User: How does this starting nanobody sit on its target, the H-NS-dependent flhD regulator, a LysR-family protein from Gammaproteobacteria?

Target: MDTELLKTFLEVSRTRHFGRAAESLYLTQSAVSFRIRQLENQLGVNLFTRHRNNIRLTAAGEKLLPYAETLMSTWQARPQGGGAYLTT

Starting binder: ELQLVESGGGLVQAGGSLTVSCAASGFTISDYEMHWSRQAPGKERELVATIDSDGETLYADTVKGRFTISRDNAKNTLYLQMNSLKPEDTAMYYCARYNPEDELGFYWGQGTQVTVSG

Computed backbone of the complex, before any changes:
Amino acid sequence: MDTELLKTFLEVSRTRHFGRAAESLYLTQSAVSFRIRQLENQLGVNLFTRHRNNIRLTAAGEKLLPYAETLMSTWQARPQGGGAYLTT
Amino acid sequence: ELQLVESGGGLVQAGGSLTVSCAASGFTISDYEMHWSRQAPGKERELVATIDSDGETLYADTVKGRFTISRDNAKNTLYLQMNSLKPEDTAMYYCARYNPEDELGFYWGQGTQVTVSG
């Protein structure tokens, strides 16, 4: 799993702006664009459409968004060996 | 009617150079962002290079400084010039049309094999 691609997807989804996402990620706009195209290349579908500089999620992007949020939240919240220990 | 046909692949020694081509029909390549991608056995497909309708190019870090994407609009043909080839560049190379306004926005060619031996 490539969490950097998913993190980039989440940030573009949040900002709806490649440049603002790039600033937040400490990347160039071209690096953000390349990562999104790489993810779309791997999935075989577009996750965003661009029309007159307006960025919108596609149906596939809308479907991926909550899934990607859950995966990233699960990784951050994953216990480091503590939960079952406390109950025993 | 819409067709992408890659050619020019083959066997080349490490350190060598090779150019692969992609002849397009059924659409005008200068109207779209065009991609080269590659896939080696057992690996995920890797985006290698892009050229947009304005002629701006982007490259994967793994190929920067060695590969050049270009097009000849009169011939409706996309190119990838590959220099300083390494065994790890061995892959099937695909061209694709990318349309950012279309949810199914990739159209792929059949690919051309590039094999780099040391």

Advisor: Every structure and binding outcome here is predicted, and none is measured. Numbering is sequential along each chain, without an antibody scheme.

The binder's framework lies against a target helix bearing Phe34, Arg37 and Asn41. Its CDR1 loop meets target Arg37, while CDR3 reaches target Glu40 and the loop around Asn46.

User: The first candidate changes binder Leu58 to Ile and Tyr98 to Thr. Leu58 touches target Ser30 and Phe34; Tyr98 touches target Arg37 and Asn46 and hydrogen-bonds to Glu40. Does this strengthen the hold?

Advisor: No, predicted binding gets far weaker, and no reliable pose emerges. Threonine probably cannot span tyrosine's contacts, though either change could contribute.

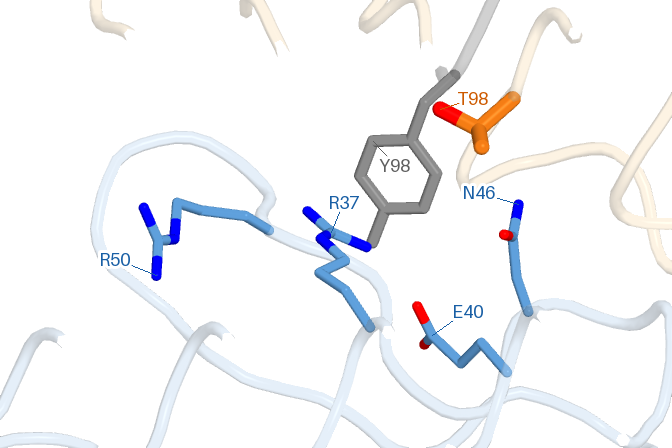
Binder Tyr98 (gray) to Thr (orange), with target Arg37, Glu40, Asn46 and Arg50 in blue. Dashes in these pictures mark polar contacts in a single prediction; the text counts only contacts that most of the models share.

User: Binder Tyr59 grazes target Phe34, and binder Glu101 grazes target Thr49, Arg50 and His51. Real talk, is Tyr59 to Phe with Glu101 to Asn bad news?

Advisor: No, the prediction is neutral, so the parent stays. Both positions remain peripheral, which may explain the tolerance, although binder Glu103 loses target Thr58 and Ala59.

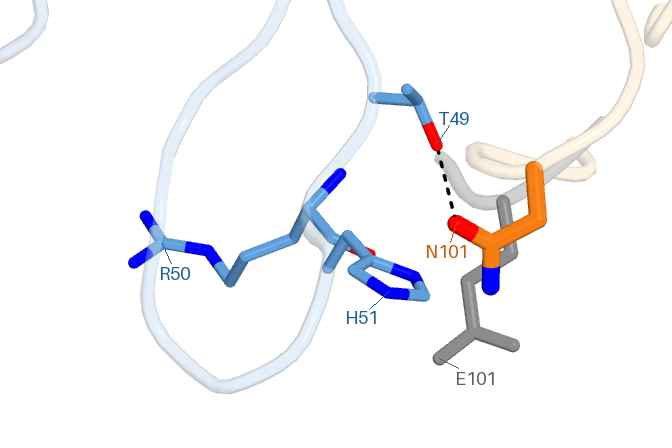
Binder Glu101 to Asn, with target Thr49, Arg50 and His51.

User: Classify binder Tyr59 to His, at that same glancing contact: enhancing, neutral or detrimental?

Advisor: Neutral for predicted affinity. Histidine also just brushes target Phe34, so this ring probably contributes little.

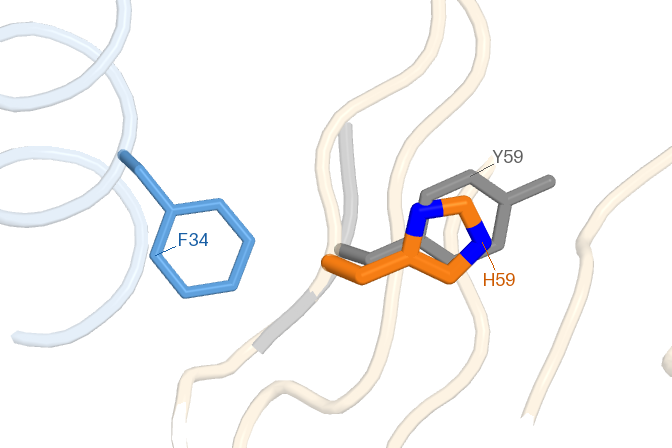
Binder Tyr59 to His, with target Phe34.

User: Take binder Leu58 to Phe, by target Ser30 and Phe34, and Tyr98 to Pro, by target Arg37, Glu40 and Asn46. True or false: this binds less tightly than the parent.

Advisor: True, it is predicted to bind less tightly, with no dependable placement. Proline lacks tyrosine's aromatic ring and hydroxyl and may distort CDR3, but neither change is isolated.

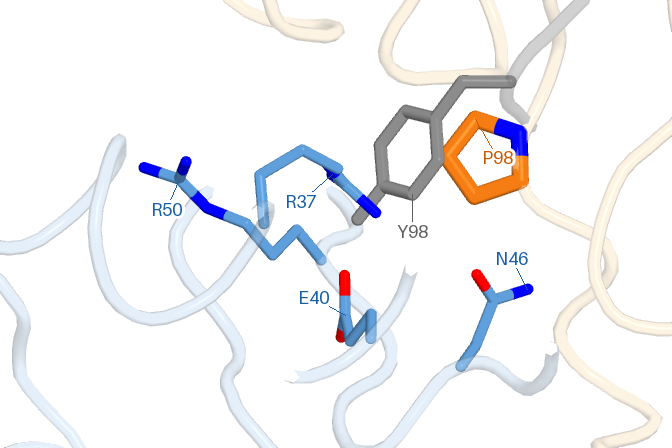
Binder Tyr98 to Pro, with target Arg37, Glu40, Asn46 and Arg50.

User: Binder Tyr59 and Gly105 skim target Phe34 and Asn46, respectively. With Tyr59 to Trp and Gly105 to Ala, does it bind less or more avidly?

Advisor: About equally, as modelled. Binder Ala105 rests against target Asn46, which gains a hydrogen bond from binder Tyr98. Binder Glu103 trades target Thr58 and Ala59 for target Ala60, so gains and losses may cancel.

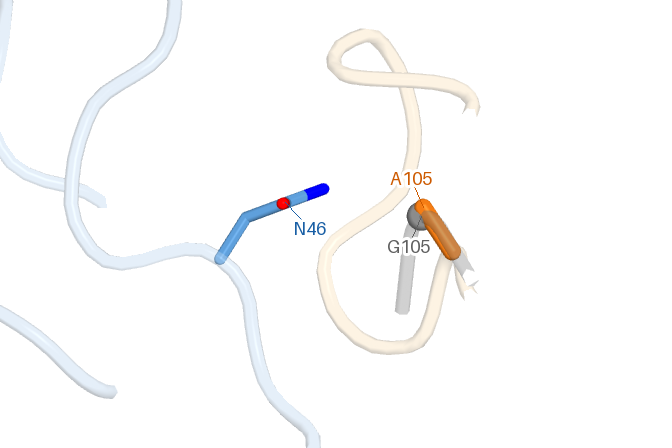
Binder Gly105 to Ala, with target Asn46.

User: Binder Asn99's backbone bonds to target Asn46, and binder Phe106 lies against target Glu40 and Asn41. Any benefit from Asn99 to Thr with Phe106 to Gln?

Advisor: None, it's a predicted liability. The pose is too uncertain to read contacts from. Losing the aromatic surface is a plausible cause, though threonine may share the blame.

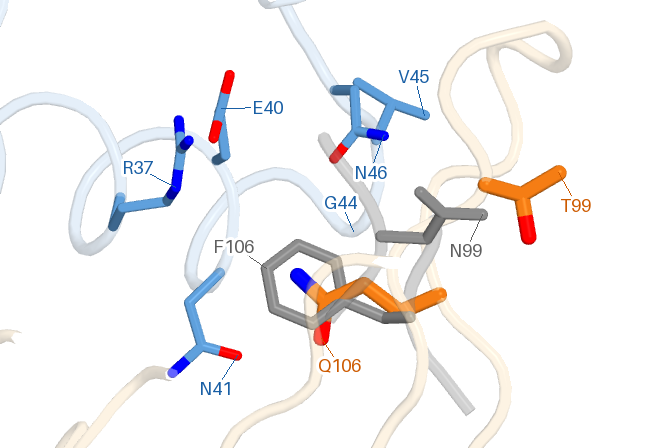
Binder Asn99 to Thr and Phe106 to Gln, with target Glu40, Asn41 and Asn46.

User: Binder Asp102 also bonds to target Asn46 through its backbone. Does Asp102 to Glu strengthen the hold?

Advisor: Yes, predicted binding strengthens, and this becomes the parent. The backbone bond persists, while binder Glu103 shifts its hydrogen bond from target Ala59 to target Ala60. These contacts don't clearly explain the gain.

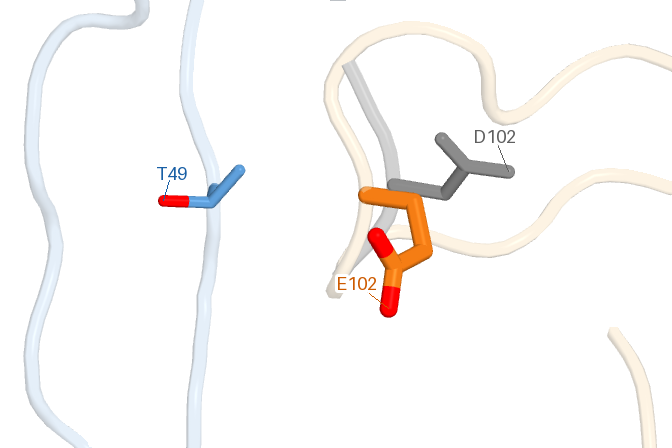
Binder Asp102 to Glu, with target Thr49.

User: Binder Leu58 touches target Ser30 and Phe34, while binder Pro100 lies against target Arg50, their backbones hydrogen-bonded. Is Leu58 to Gly with Pro100 to Gln bad news?

Advisor: No, good news: computed binding rises, and both changes carry forward. Gln100 keeps proline's contacts. Gly58 hardly reaches target Phe34, but binder Thr50 now meets that ring, and binder Leu104 meets target Val45. Less bulk or a freer loop may let the binder settle.

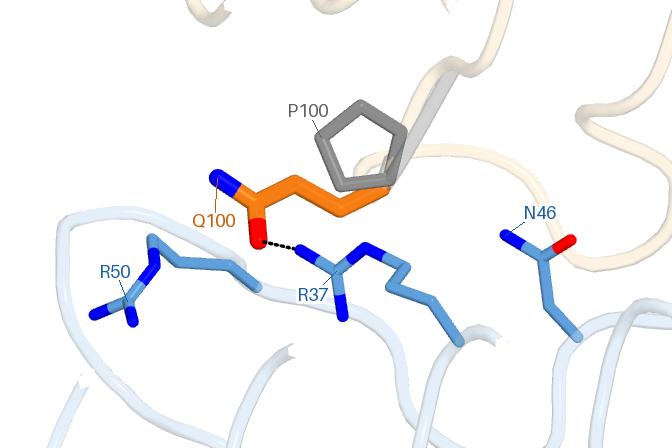
Binder Pro100 to Gln, with target Arg37, Asn46 and Arg50.

User: Binder Gln100 holds target Arg50, and binder Glu101 grazes target Thr49 and Arg50. How would you classify Gln100 to Met with Glu101 to Gln?

Advisor: Enhancing, by prediction, making this the parent. Met100 keeps the backbone bond and nestles among target Phe18, Phe48, Thr49 and Arg50, while Gln101 meets target His51. Flexible, nonpolar methionine plausibly suits that aromatic patch, though either change may contribute.

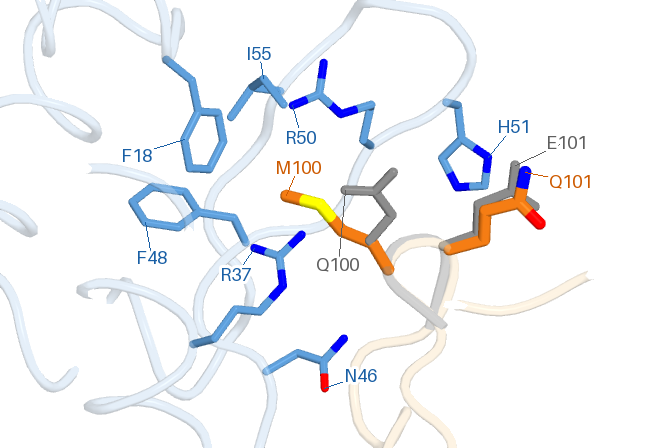
Binder Gln100 to Met and Glu101 to Gln, with target Phe18, Phe48, Arg50 and His51.

User: Binder Met100 occupies that patch, and binder Phe106 covers target Glu40, Asn41, Gly44 and Val45. True or false: Met100 to Pro with Phe106 to Asn binds less tightly.

Advisor: True, far less tightly in the prediction. Pro100 only skims target Thr49 and Arg50, Asn106 only skims target Asn46, and binder Tyr98 loses target Glu40. Both replacements probably cover too little surface.

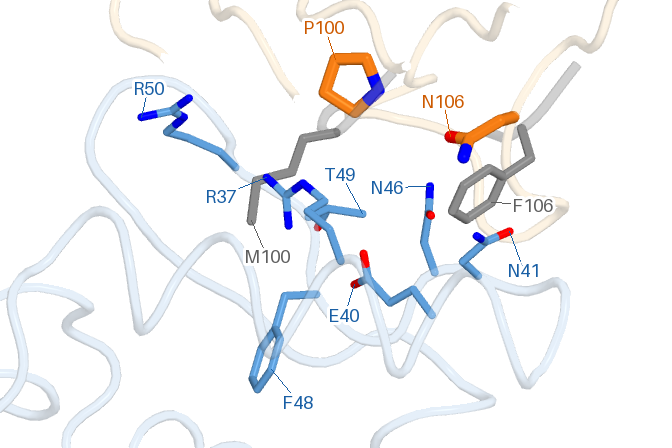
Binder Met100 to Pro and Phe106 to Asn, with target Glu40, Asn41, Phe48 and Arg50.

User: Consider binder Asn99 to Asp, at the backbone bond to target Asn46, with Met100 to Pro, at the aromatic patch. Less or more avid than the parent?

Advisor: Much less avid, as computed. Both positions keep their backbone bonds, but methionine's packing disappears and binder Gly105 loses its bond to target Asn46. Backbone bonds alone seem insufficient, and the added charge may also matter.

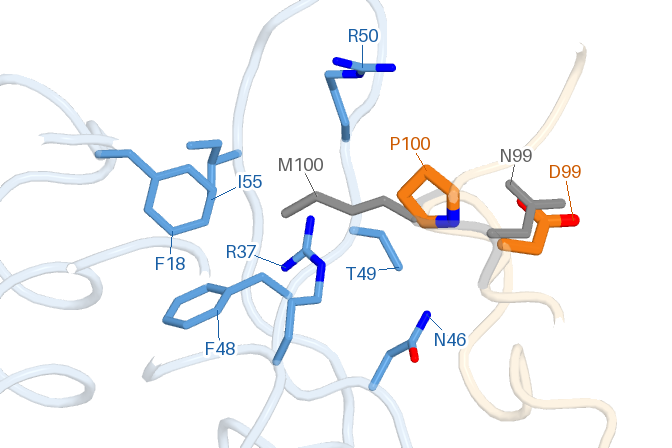
Binder Asn99 to Asp and Met100 to Pro, with target Phe18, Asn46, Phe48 and Arg50.

User: Binder Leu104 touches target Val45, and binder Phe106 spans target Glu40, Asn41, Gly44 and Val45. Any benefit from Leu104 to Lys with Phe106 to Asn?

Advisor: None, it's a large predicted liability. Both replacements merely brush target Asn46, and binder Met100 loses target Phe48. Polar side chains probably make poor partners for the surface around target Val45.

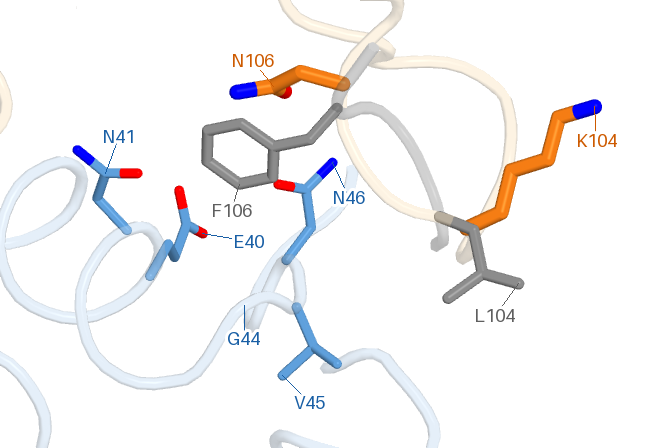
Binder Leu104 to Lys and Phe106 to Asn, with target Glu40, Asn41, Gly44 and Val45.

User: Binder Tyr59 grazes target Phe34, and binder Gln101 rests on target His51. Does Tyr59 to Phe with Gln101 to Tyr strengthen the hold?

Advisor: No, predicted binding stays roughly level, and the parent remains. Phe59 is still marginal, and Tyr101 leans on target Arg50 instead, perhaps an even trade.

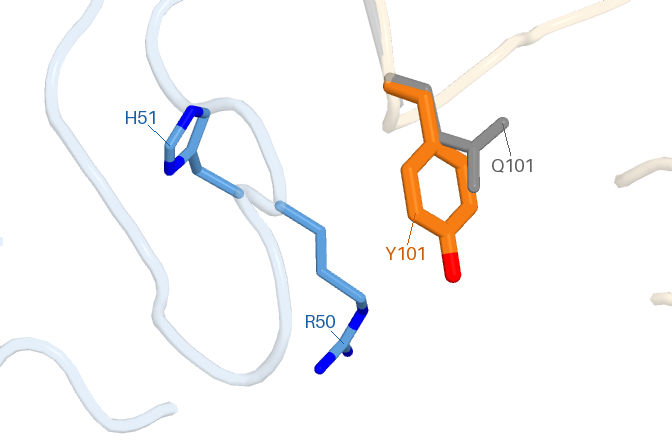
Binder Gln101 to Tyr, with target Arg50 and His51.

User: Binder Glu33 forms a salt bridge with target Arg37, and binder Glu102's backbone bonds to target Asn46. Is Glu33 to Tyr with Glu102 to Tyr bad news?

Advisor: Yes, modelled binding suffers badly, and the binder finds no convincing position. Losing the charge pair is a likely cause, though this candidate cannot separate the changes.

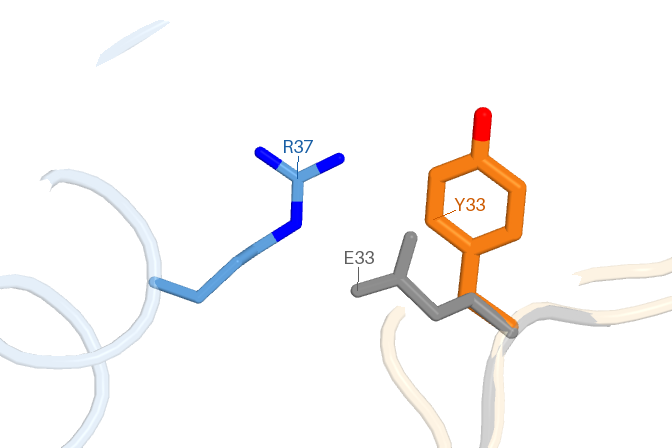
Binder Glu33 to Tyr, overlaid on the parent's pose, with target Arg37.

User: Classify binder Gln101 to Glu, at target His51, together with Phe106 to Tyr, at target Glu40, Asn41, Gly44 and Val45.

Advisor: Strongly detrimental to predicted affinity. Glu101 just grazes target Arg50, Tyr106 contacts target Glu40 and Asn46, and binder Glu103 and Gly105 lose their backbone bonds to that asparagine. Since earlier parents carry Glu101, a poorly accommodated hydroxyl is suspect, but glutamate may also cost something.

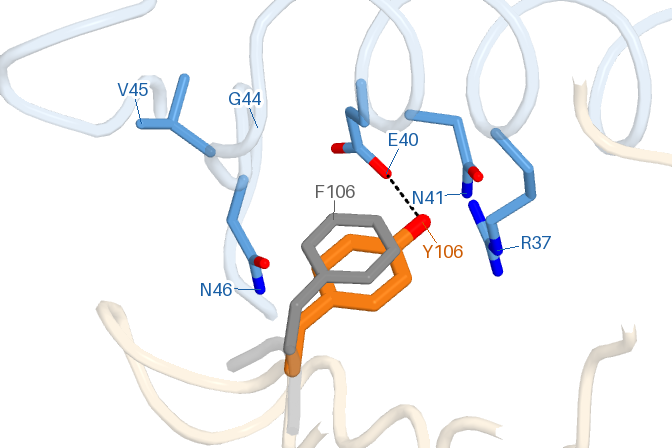
Binder Phe106 to Tyr, with target Glu40, Asn41, Gly44, Val45 and Asn46.

User: True or false: binder Glu33 to Tyr alone, at the salt bridge with target Arg37, binds less tightly than the parent.

Advisor: True, predicted binding is far weaker, without a trustworthy pose. This change is damaging by itself, probably because bulky, neutral tyrosine cannot replace a carboxylate beside arginine.

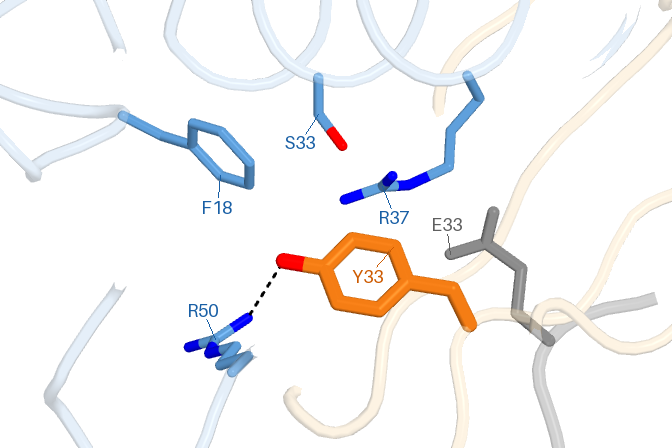
Binder Glu33 to Tyr, with target Phe18, Ser33, Arg37 and Arg50.

User: Binder Thr50 touches target Phe34, and binder Tyr98 engages target Arg37, Glu40 and Asn46. Does Thr50 to Ile with Tyr98 to Gln bind less or more avidly?

Advisor: Far less avidly, by prediction. Ile50 retains its contact. Gln98 hydrogen-bonds to target Glu40 and Asn46 but lacks the ring's packing, and binder Met100 loses target Phe18, Phe48 and Thr49. Tyrosine may help brace CDR3.

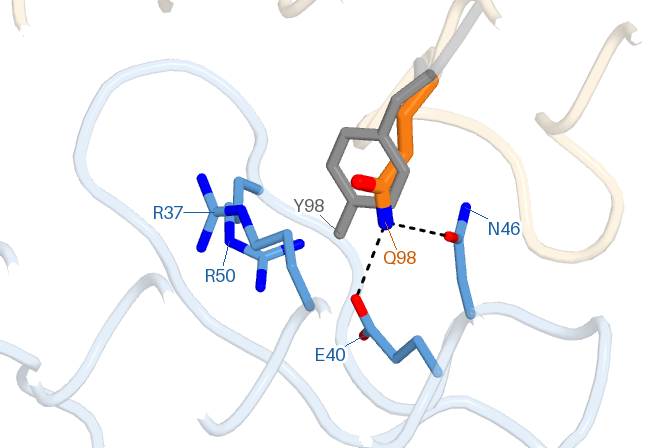
Binder Tyr98 to Gln, with target Arg37, Glu40, Asn46 and Arg50.

User: Any benefit from binder Tyr98 to Trp alone, where tyrosine touches target Arg37 and Asn46 and bonds to Glu40?

Advisor: None, it's a major computed liability. Tryptophan still touches target Arg37 and bonds to Asn46 but loses Glu40, while binder Met100 loses target Phe48. The site apparently needs tyrosine's size and hydroxyl as well as aromaticity.

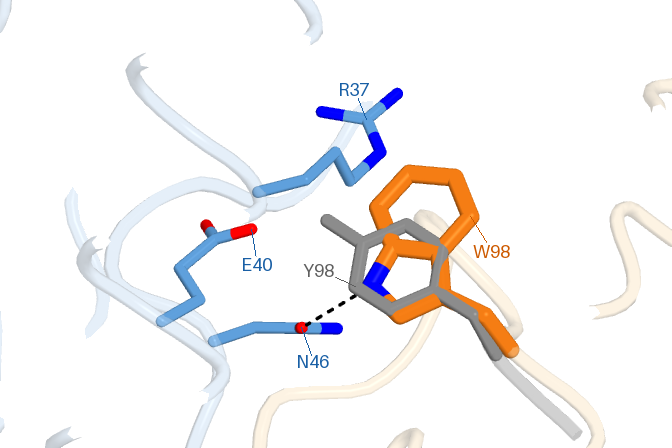
Binder Tyr98 to Trp, with target Arg37, Glu40 and Asn46.

User: Which design comes out best, and what does this target want?

Advisor: The best combines binder Leu58 to Gly, Pro100 to Met, Glu101 to Gln and Asp102 to Glu. It is predicted to bind far better than the start, with moderate confidence in its interface.

Final binder: ELQLVESGGGLVQAGGSLTVSCAASGFTISDYEMHWSRQAPGKERELVATIDSDGETGYADTVKGRFTISRDNAKNTLYLQMNSLKPEDTAMYYCARYNMQEELGFYWGQGTQVTVSG

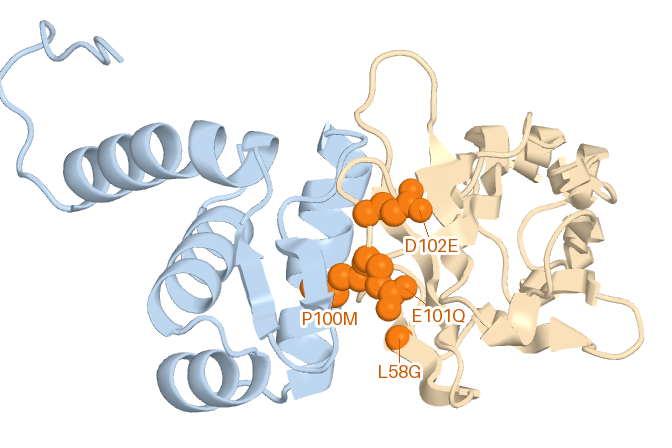
The final complex, with the target pale blue, the binder pale orange and side chains differing from the start as orange spheres.

The predictions favor binder Glu33 as an acidic partner for target Arg37, and binder Tyr98 for ring packing and a hydrogen bond to target Glu40. They favor nonpolar side chains along CDR3: Met100 against target Phe18 and Phe48, and Leu104 and Phe106 around target Val45, although that evidence comes from paired changes. The favored loop also keeps its backbone bonds to target Asn46 and Arg50.

On the binder, glutamate is preferred to aspartate at 102, glycine is accommodated at 58, position 59 accepts several rings, and 101 allows some variety. The predictions argue against replacing binder Glu33 or Tyr98, returning proline to 100, or making 106 more polar.